# Designing a minibinder for a DUF4279 protein

The target is a DUF4279 domain-containing protein from Bacillaceae, possibly one domain of a longer chain. The binding site centres on an exposed β-strand, bordered by helices and neighbouring strands.

Target sequence: MIIFFMNQFKSILELNNIEERNMDHTSVMTYFEIKGDNFPIEYVTKLLEINPTNSYIKGEEIITTRKRKIIPIKRRYRTYTSWKLSTNYIETLDANKQAKEIIGSLLSKVNELIAIKRIYECEFVLMQVPIIENGCCSGIWYDQDVINFCSKIEASIEIDLFANPYESDWDLDD

The starting minibinder has 66 residues: MRIRIAIEFADGRITIRVLREGRVFAVRAPLGDDLDDVFERAARKIRDGEPDDDDFDERRFDHPPL

In silico complex, binder last:
């Protein structure tokens, strides 16, 4: 069990971690990603028997949904092919539970995942994106099941951690 | 504030890379080592240590800003 970054994170941020009540604003988004140059998304979906929540192919244009018409939009393109199984942002202090939920359907698919990686030279990522509000966090840790699974298929575990007082309407661009 | 962390499992080793405020920190160990000790070393290095002359692959960190 690994709870290493929250203690250092609190110290680095100089935040008071007085968390004894229901803190509803800190959120986490988690996904498992298969990333590569040119793997067949439909074949991967069939082999795993899991529909991705999002996928795209290298070279596809990134479509912006922003409605502000005066701002010029620069054309952007995907630099890799991606197959993702993702949550939404969910208000939680338990990142490990969310990681286990994402990998739950994949635990029986280790041989298929290893074969995909070998054939297509793909990379695997378990990504977590925590958005910490008001210093309210319970720590980020992974139990042995998560570590063993990721080690077995050589998936990186990656964290893109944001910490702020979140006070504005945020307009997400893609 | 943003902190990016990558934990990689390859070639019988674990590698932890951290990108914080433009500085990269790296810790490496054999997979047989006590992982709690490995992650604690990484945390101390981020807090107190000198940055490493390592690269950090930012390609997967394409999430929107807050």
């Amino acid at each position: 069990m690994i709870i290493f970054f929250m203690n250092q994170f609190k110290s680095i941020l100089e935040l008071n971690n007085i968390e004894e009540r229901n803190m509803d604003h800190t959120s986490v988004m988690t996904y498992f990603e298969i990333k590569g140059d040119n793997f067949p998304i439909e074949y991967v979906t069939k082999l795993l028997e899991i529909n991705p929540t999002n996928s795209y192919i290298k070279g596809e244009e990134i479509i912006t949904t922003r409605k502000r018409k005066i701002i010029p939009i620069k054309r952007r393109y995907r630099t890799y092919t991606s197959w993702k199984l993702s949550t939404n942002y969910i208000e939680t202090l338990d990142a490990n539970k969310q990681a286990k939920e994402i990998i739950g359907s994949l635990l029986s698919k280790v041989n298929e995942l290893i074969a995909i990686k070998r054939i297509y030279e793909c990379e695997f990522v378990l990504m977590q994106v925590p958005i910490i509000e008001n210093g309210c966090c319970s720590g980020i840790w992974y139990d042995q099941d998560v570590i063993n699974f990721c080690s077995k298929i050589e998936a990186s575990i990656e964290i893109d951690l944001f910490a702020n007082p979140y006070e504005s309407d945020w307009d997400l661009d893609d | 504030m943003r902190i990016r962390i990558a934990i990689e499992f390859a070639d019988g080793r674990i590698t932890i890379r951290v990108l914080r405020e433009g500085r990269v920190f790296a810790v490496r160990a054999p997979l047989g080592d006590d992982l709690d000790d490995v992650f604690e070393r990484a945390a101390r290095k981020i807090r107190d240590g000198e940055p490493d002359d390592d690269d950090f692959d930012e390609r997967r960190f394409d999430h929107p800003p807050l």

None of these binders has been made or assayed, so every structure and outcome is a prediction.

The binder's first strand pairs with target I157 to A163 through backbone hydrogen bonds. Its first helix lies against the target's N-terminal helix, and its tail loop crosses the target's sheet. Each mutant is compared with the parent, the best design so far.

## The paired strand and the tail

Is a mutant carrying R4M, D36E and F61W at least as good as the parent? No, it is predicted to fall short. In the binder's tail, F61 rests on target M127, E158 and D160, whereas W61 finds no lasting contact, perhaps because it is too bulky. On the strand, M4 keeps the contact with target D160, and helix residue 36 remains peripheral.

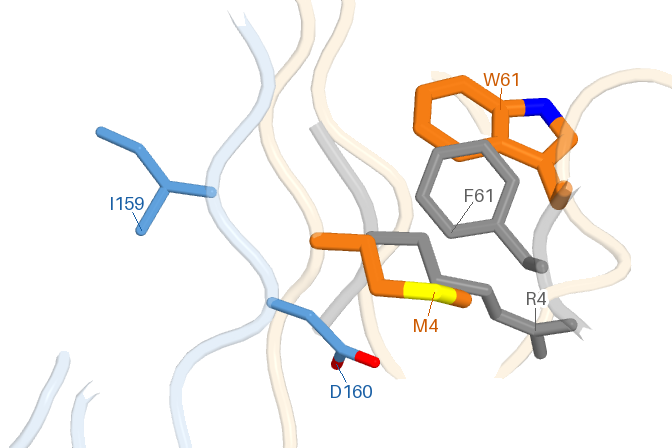
F61W and R4M near target I159 and D160, with the parent overlaid on the new pose (old side chains gray, new ones orange, target residues blue). Each close-up shows one of several predicted models, with close polar atoms joined by dashes; only those that persist from model to model count as bonds in the text.

Do the strand replacements I3Y, I5E and A6Y weaken the interaction? Yes, the modelled interaction weakens. The binder takes a different pose: the backbone bond at position 3 moves from target L161 to A163, and that at position 5 from I159 to L161. Putting a charge where I5 lay against hydrophobic target F5 and I159 may encourage this slip in register.

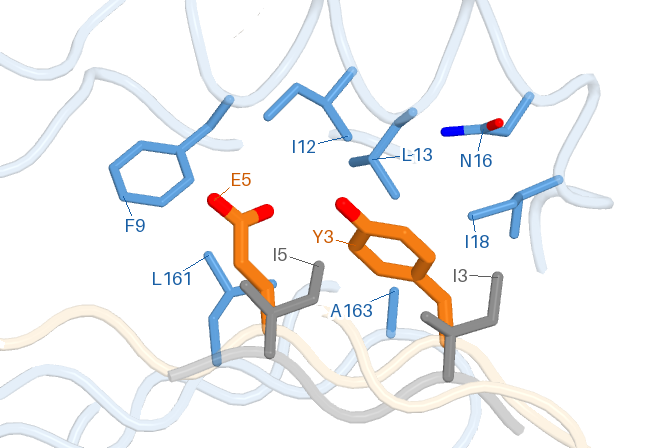
I3Y and I5E with the parent overlaid, near target F9, L13, L161 and A163.

Are R4H, H63W and L66M tolerated without loss of affinity? No, predicted affinity drops. In a shifted pose, binder H4 gains hydrogen bonds to target E158 and D160, and M66 moves from target I131 to M29. W63 settles on target F162 and W170, giving up histidine's hydrogen bonds to Y31 and D160, a plausible cost.

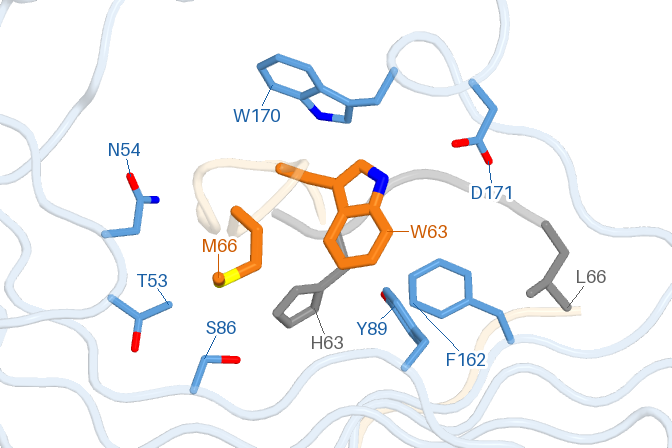
H63W and L66M among target Y89, F162 and W170.

Would the tail replacements F61R and P65E make the complex more or less stable? It is computed to be about equally stable. Binder R61 still touches target M127 and forms a salt bridge with E158, but sits near the like-charged K35. E65 loses proline's contact with target W170. Gains and losses may cancel.

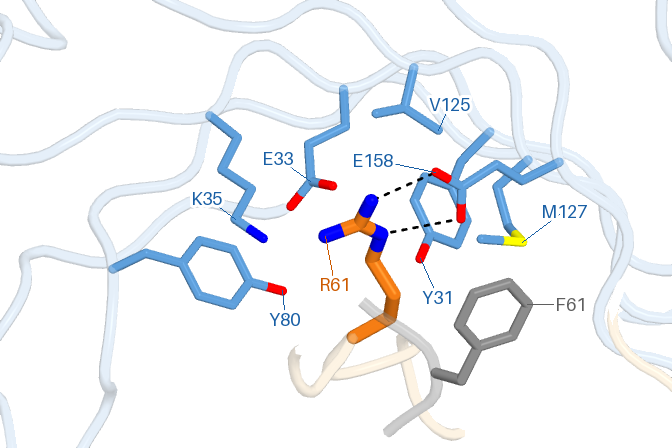
F61R beside target K35, M127 and E158.

Do R4M and R47S improve complementarity? Yes, predicted binding improves, and this mutant becomes the parent. Binder M4 only grazes target I159 and D160, while helix residue 47 grazes Q8 before and after. Binder F61 gains a contact with target I159, but the contacts explain little, and neither replacement can be credited alone.

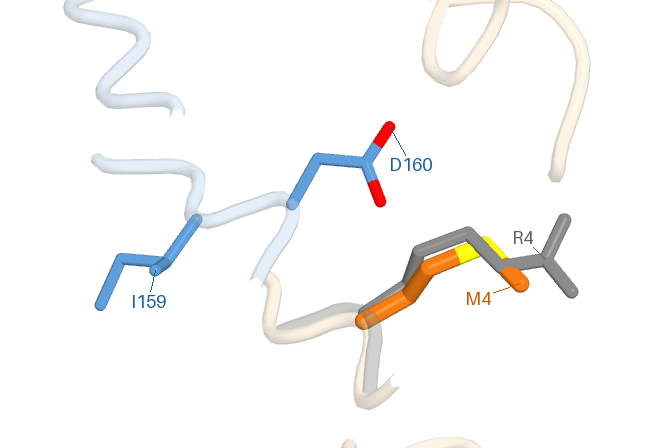
R4M beside target I159 and D160.

What do I5Y and R60I do to complex formation? They are predicted to disfavour it. Binder Y5 keeps its backbone bond to target I159 but leaves F4 and F5 as the pose shifts. In the tail, uncharged I60 cannot make arginine's salt bridges to target E123 and E158. Either loss could matter.

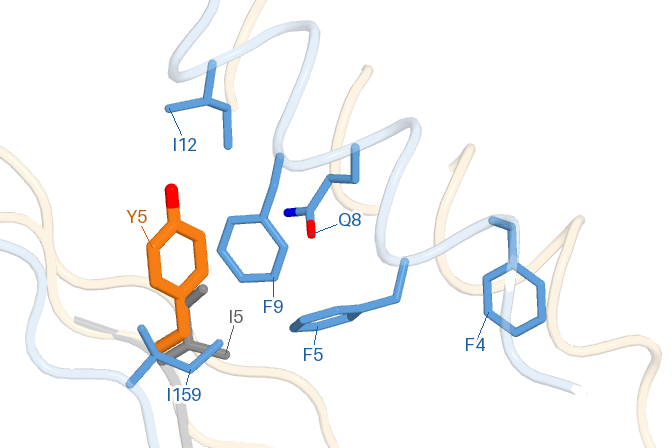
I5Y near target F4, F5, F9 and I159.

## The edges of the interface

Does a mutant with M4V and R20L keep up with the parent? No, it is expected to bind less well. Binder V4 still brushes target I159 and D160, and L20, on the second strand, still touches I12. The cause may be indirect, since binder R60 loses its salt bridge to target E123 and F61 leaves E158.

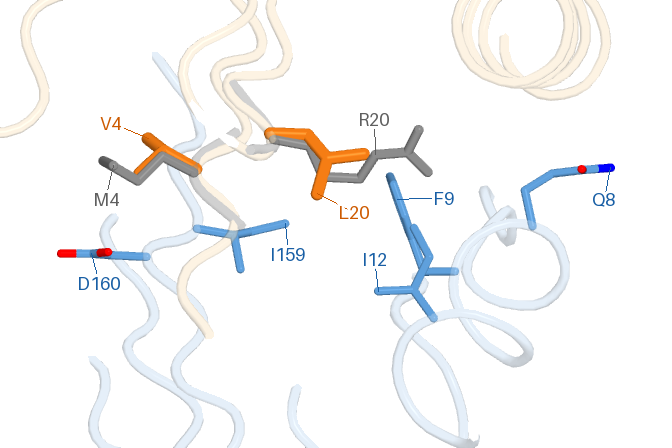
R20L and M4V with target I12, I159 and D160.

Do R20M and L66A loosen the interaction? No, it is essentially unaffected in the model. Binder M20 lets go of target I12, while the small A66 at the tail's tip still reaches Y89. Neither original side chain appears essential.

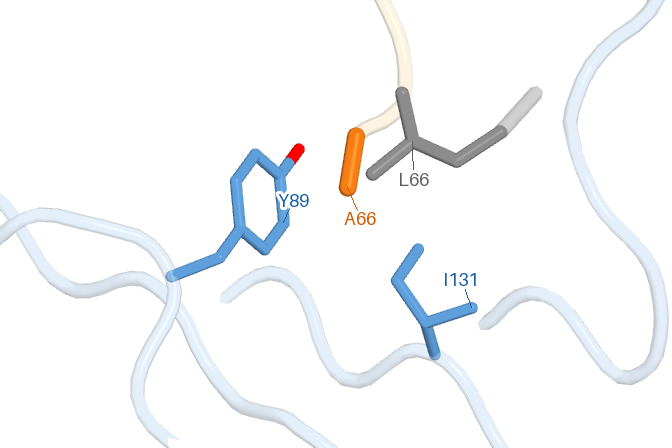
L66A with the parent overlaid, beside target Y89 and I131.

Can the binder take R2Y and F9L without losing affinity? No, the prediction is far worse, and the mutant cannot be placed reliably on the target. In the parent, R2 forms a salt bridge with target D160, and F9 nestles among I147, C150, S151 and I157. Removing the charge and the ring may loosen both ends of the strand, though no dependable structure confirms this.

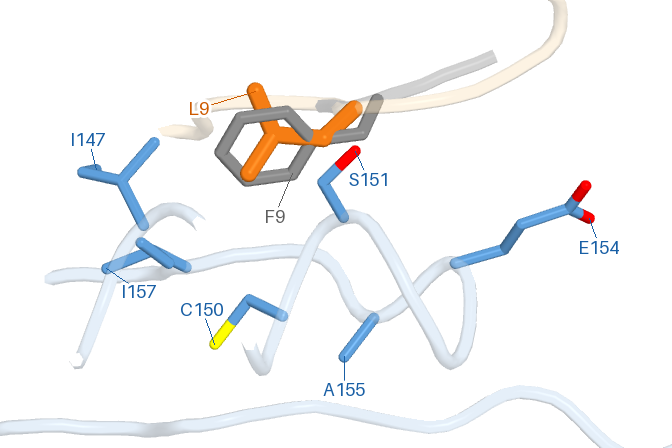
F9L near target I147, C150, S151 and I157.

Is the complex more or less stable with M1F and A43L? It is predicted to be less stable. Binder F1 keeps the backbone bond to target A163 but loses side-chain packing on I12 and A163. In the helix, L43 meets polar target Q8 instead of F5. The larger side chains may fit these spots poorly.

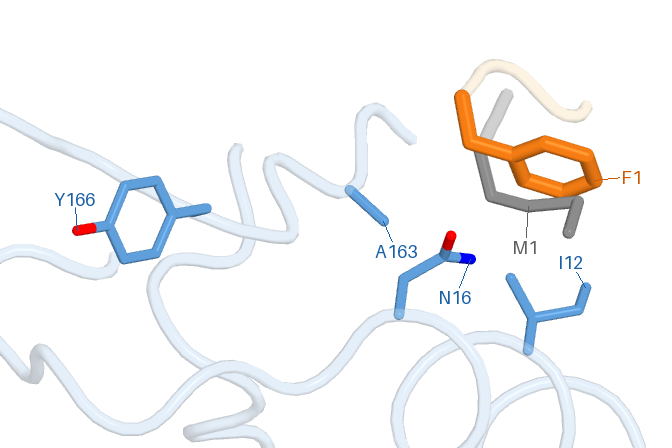
M1F near target I12, N16 and A163.

## The helix and the tail

Do L31V and F39L give a better fit? No, computed binding is about the same. Binder loop residue 31 skims target S151 either way. In the helix, L39 only brushes the target's N-terminus, where F39 lay against I2 and F4, suggesting that the ring is dispensable.

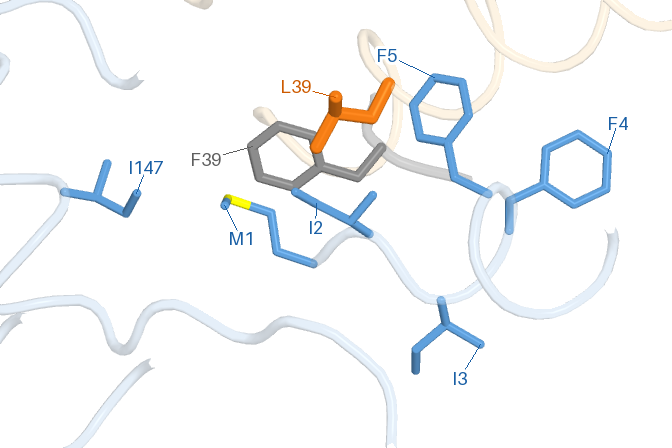
F39L beside target M1, I2, F4 and F5.

How do E8L and R60Y affect complex formation? They are predicted to disfavour it strongly. Binder strand residue 8 remains marginal beside target S156. Y60 abandons the salt bridges with target E123 and E158 for a contact with W170, and binder F61 leaves E158 and I159. A displaced tail is a likely contributor.

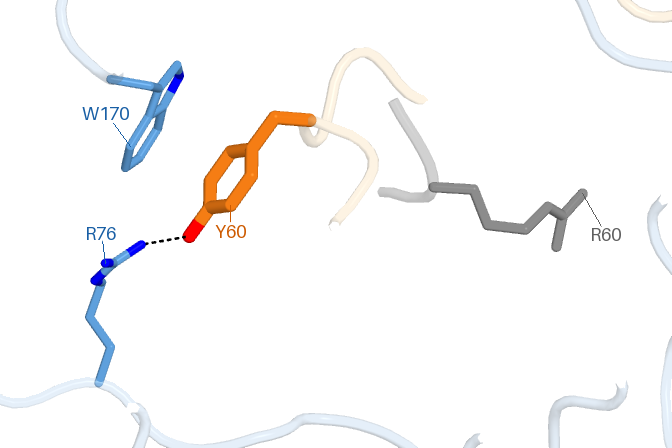
R60Y with the parent overlaid, near target R76 and W170.

Does a mutant with I7M and R60W match the parent? No, its predicted binding is weaker. Binder M7 stays paired with target I157 but loses F4. W60 lies against target K35 and Y80, and that packing may not make up for the lost salt bridges.

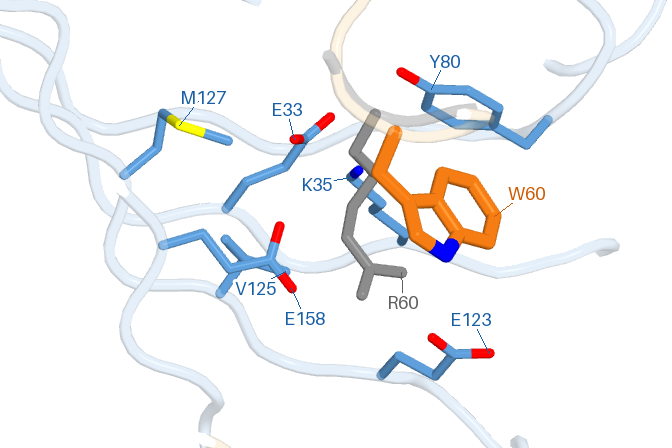
R60W among target K35, Y80, E123 and E158.

Do A6L, R20Y and F39L weaken the interaction? No, the modelled interaction tightens, and all three are carried forward. The pose shifts, and binder R60 gains a hydrogen bond to target S156. Binder Y20 leaves target I12 and L39 retains only a faint touch on M1. On the strand, L6 offers target E158 more surface than alanine did, which may help, although its effect is not isolated.

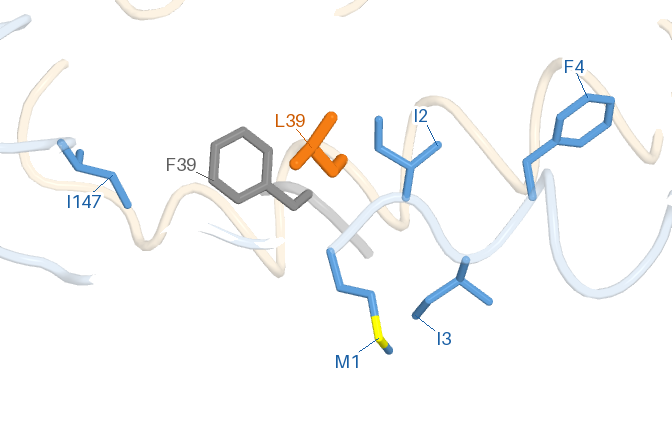
F39L beside target M1, I2 and F4.

Are D36S and L66Q tolerated? Yes, predicted affinity even improves, making this the parent. Binder residue 36 has no persistent target contact in either form, and Q66 keeps target I131 while releasing Y89. Binder A43 now meets target F5, and H63 rests against Y31. These gains suggest subtle reseating, but the cause is uncertain.

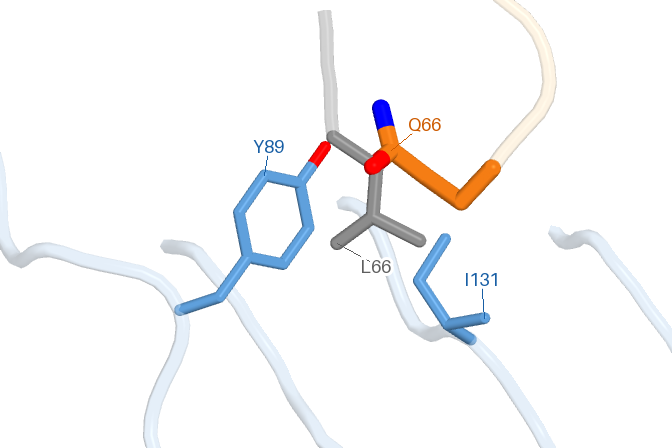
L66Q with the parent overlaid, beside target Y89 and I131.

Would L35A and R60K leave the complex more or less stable? It is expected to be much less stable. In the binder's helix, A35 still touches target I147, with less hydrophobic surface. K60 bridges to target E158 but not E123. Arginine's broader charged group may span these acids better, though the smaller residue at 35 could share the blame.

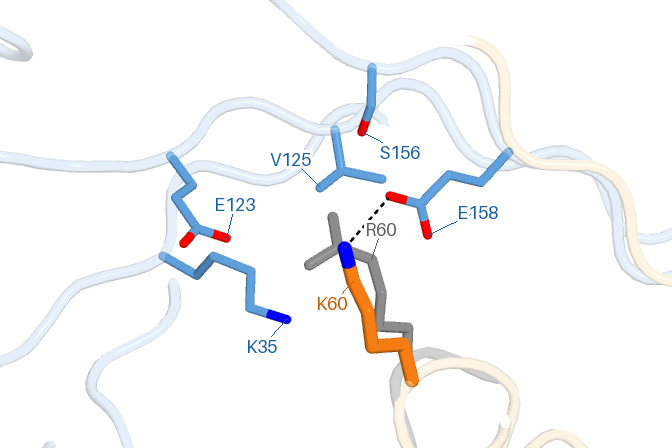
R60K among target K35, E123 and E158.

Do I5V, L6I and L35V improve complementarity? No, predicted binding worsens. Binder V5 keeps target I159 and gains F5, I6 stays on E158, and V35 moves from I147 to I3. The pose shifts, separating binder A43 from target F5 and F61 from I159. Even conservative replacements can apparently unsettle the fit.

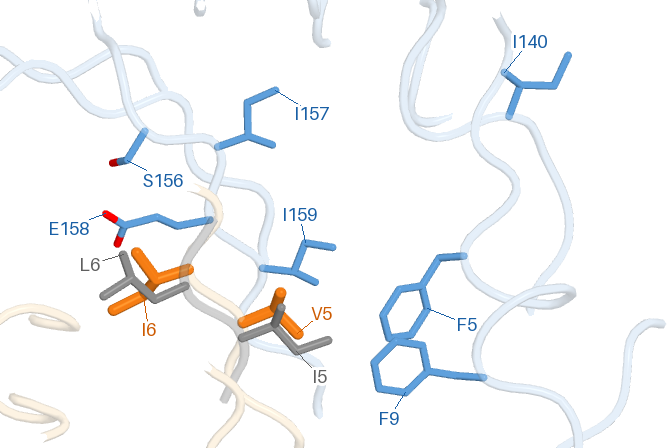
I5V and L6I near target F5, I157, E158 and I159.

## What this target wants

The best design is the mutant that added D36S and L66Q, and it also carries R4M, A6L, R20Y, F39L and R47S. It is predicted to bind far better than the starting design, with a confidently modelled interface.

Its sequence: MRIMILIEFADGRITIRVLYEGRVFAVRAPLGDDLSDVLERAARKISDGEPDDDDFDERRFDHPPQ

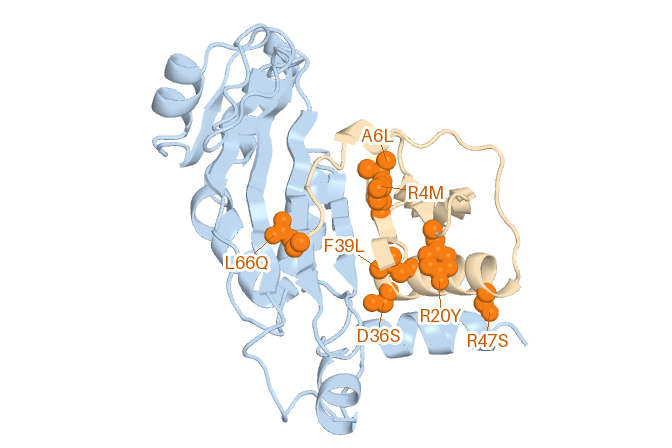
The final complex, with the target pale blue, the binder pale orange and side chains that differ from the start as orange spheres.

The predictions favour a binder strand paired in register with target I157 to A163, with hydrophobic M1, I3, I5 and I7, aromatic F9 near target I147 and C150, and R2 meeting target D160. In the binder's helix, they favour L35 against target I147, and a small A43 alongside I46 against target F5.

In the tail, they favour R60 bridging target E123 and E158. Every mutant that replaces it fares worse, although each carries another replacement too. They also favour H63 hydrogen-bonded to target Y31 and D160, and phenylalanine or possibly arginine at 61. Binder positions 20, 39 and 66 appear more forgiving.

Because the replacements come in groups, the cautions are inferences: avoid charge or bulk at binder position 5, large rings at 1, 3 and 63, tryptophan at 61, and smaller side chains at 9 and 35.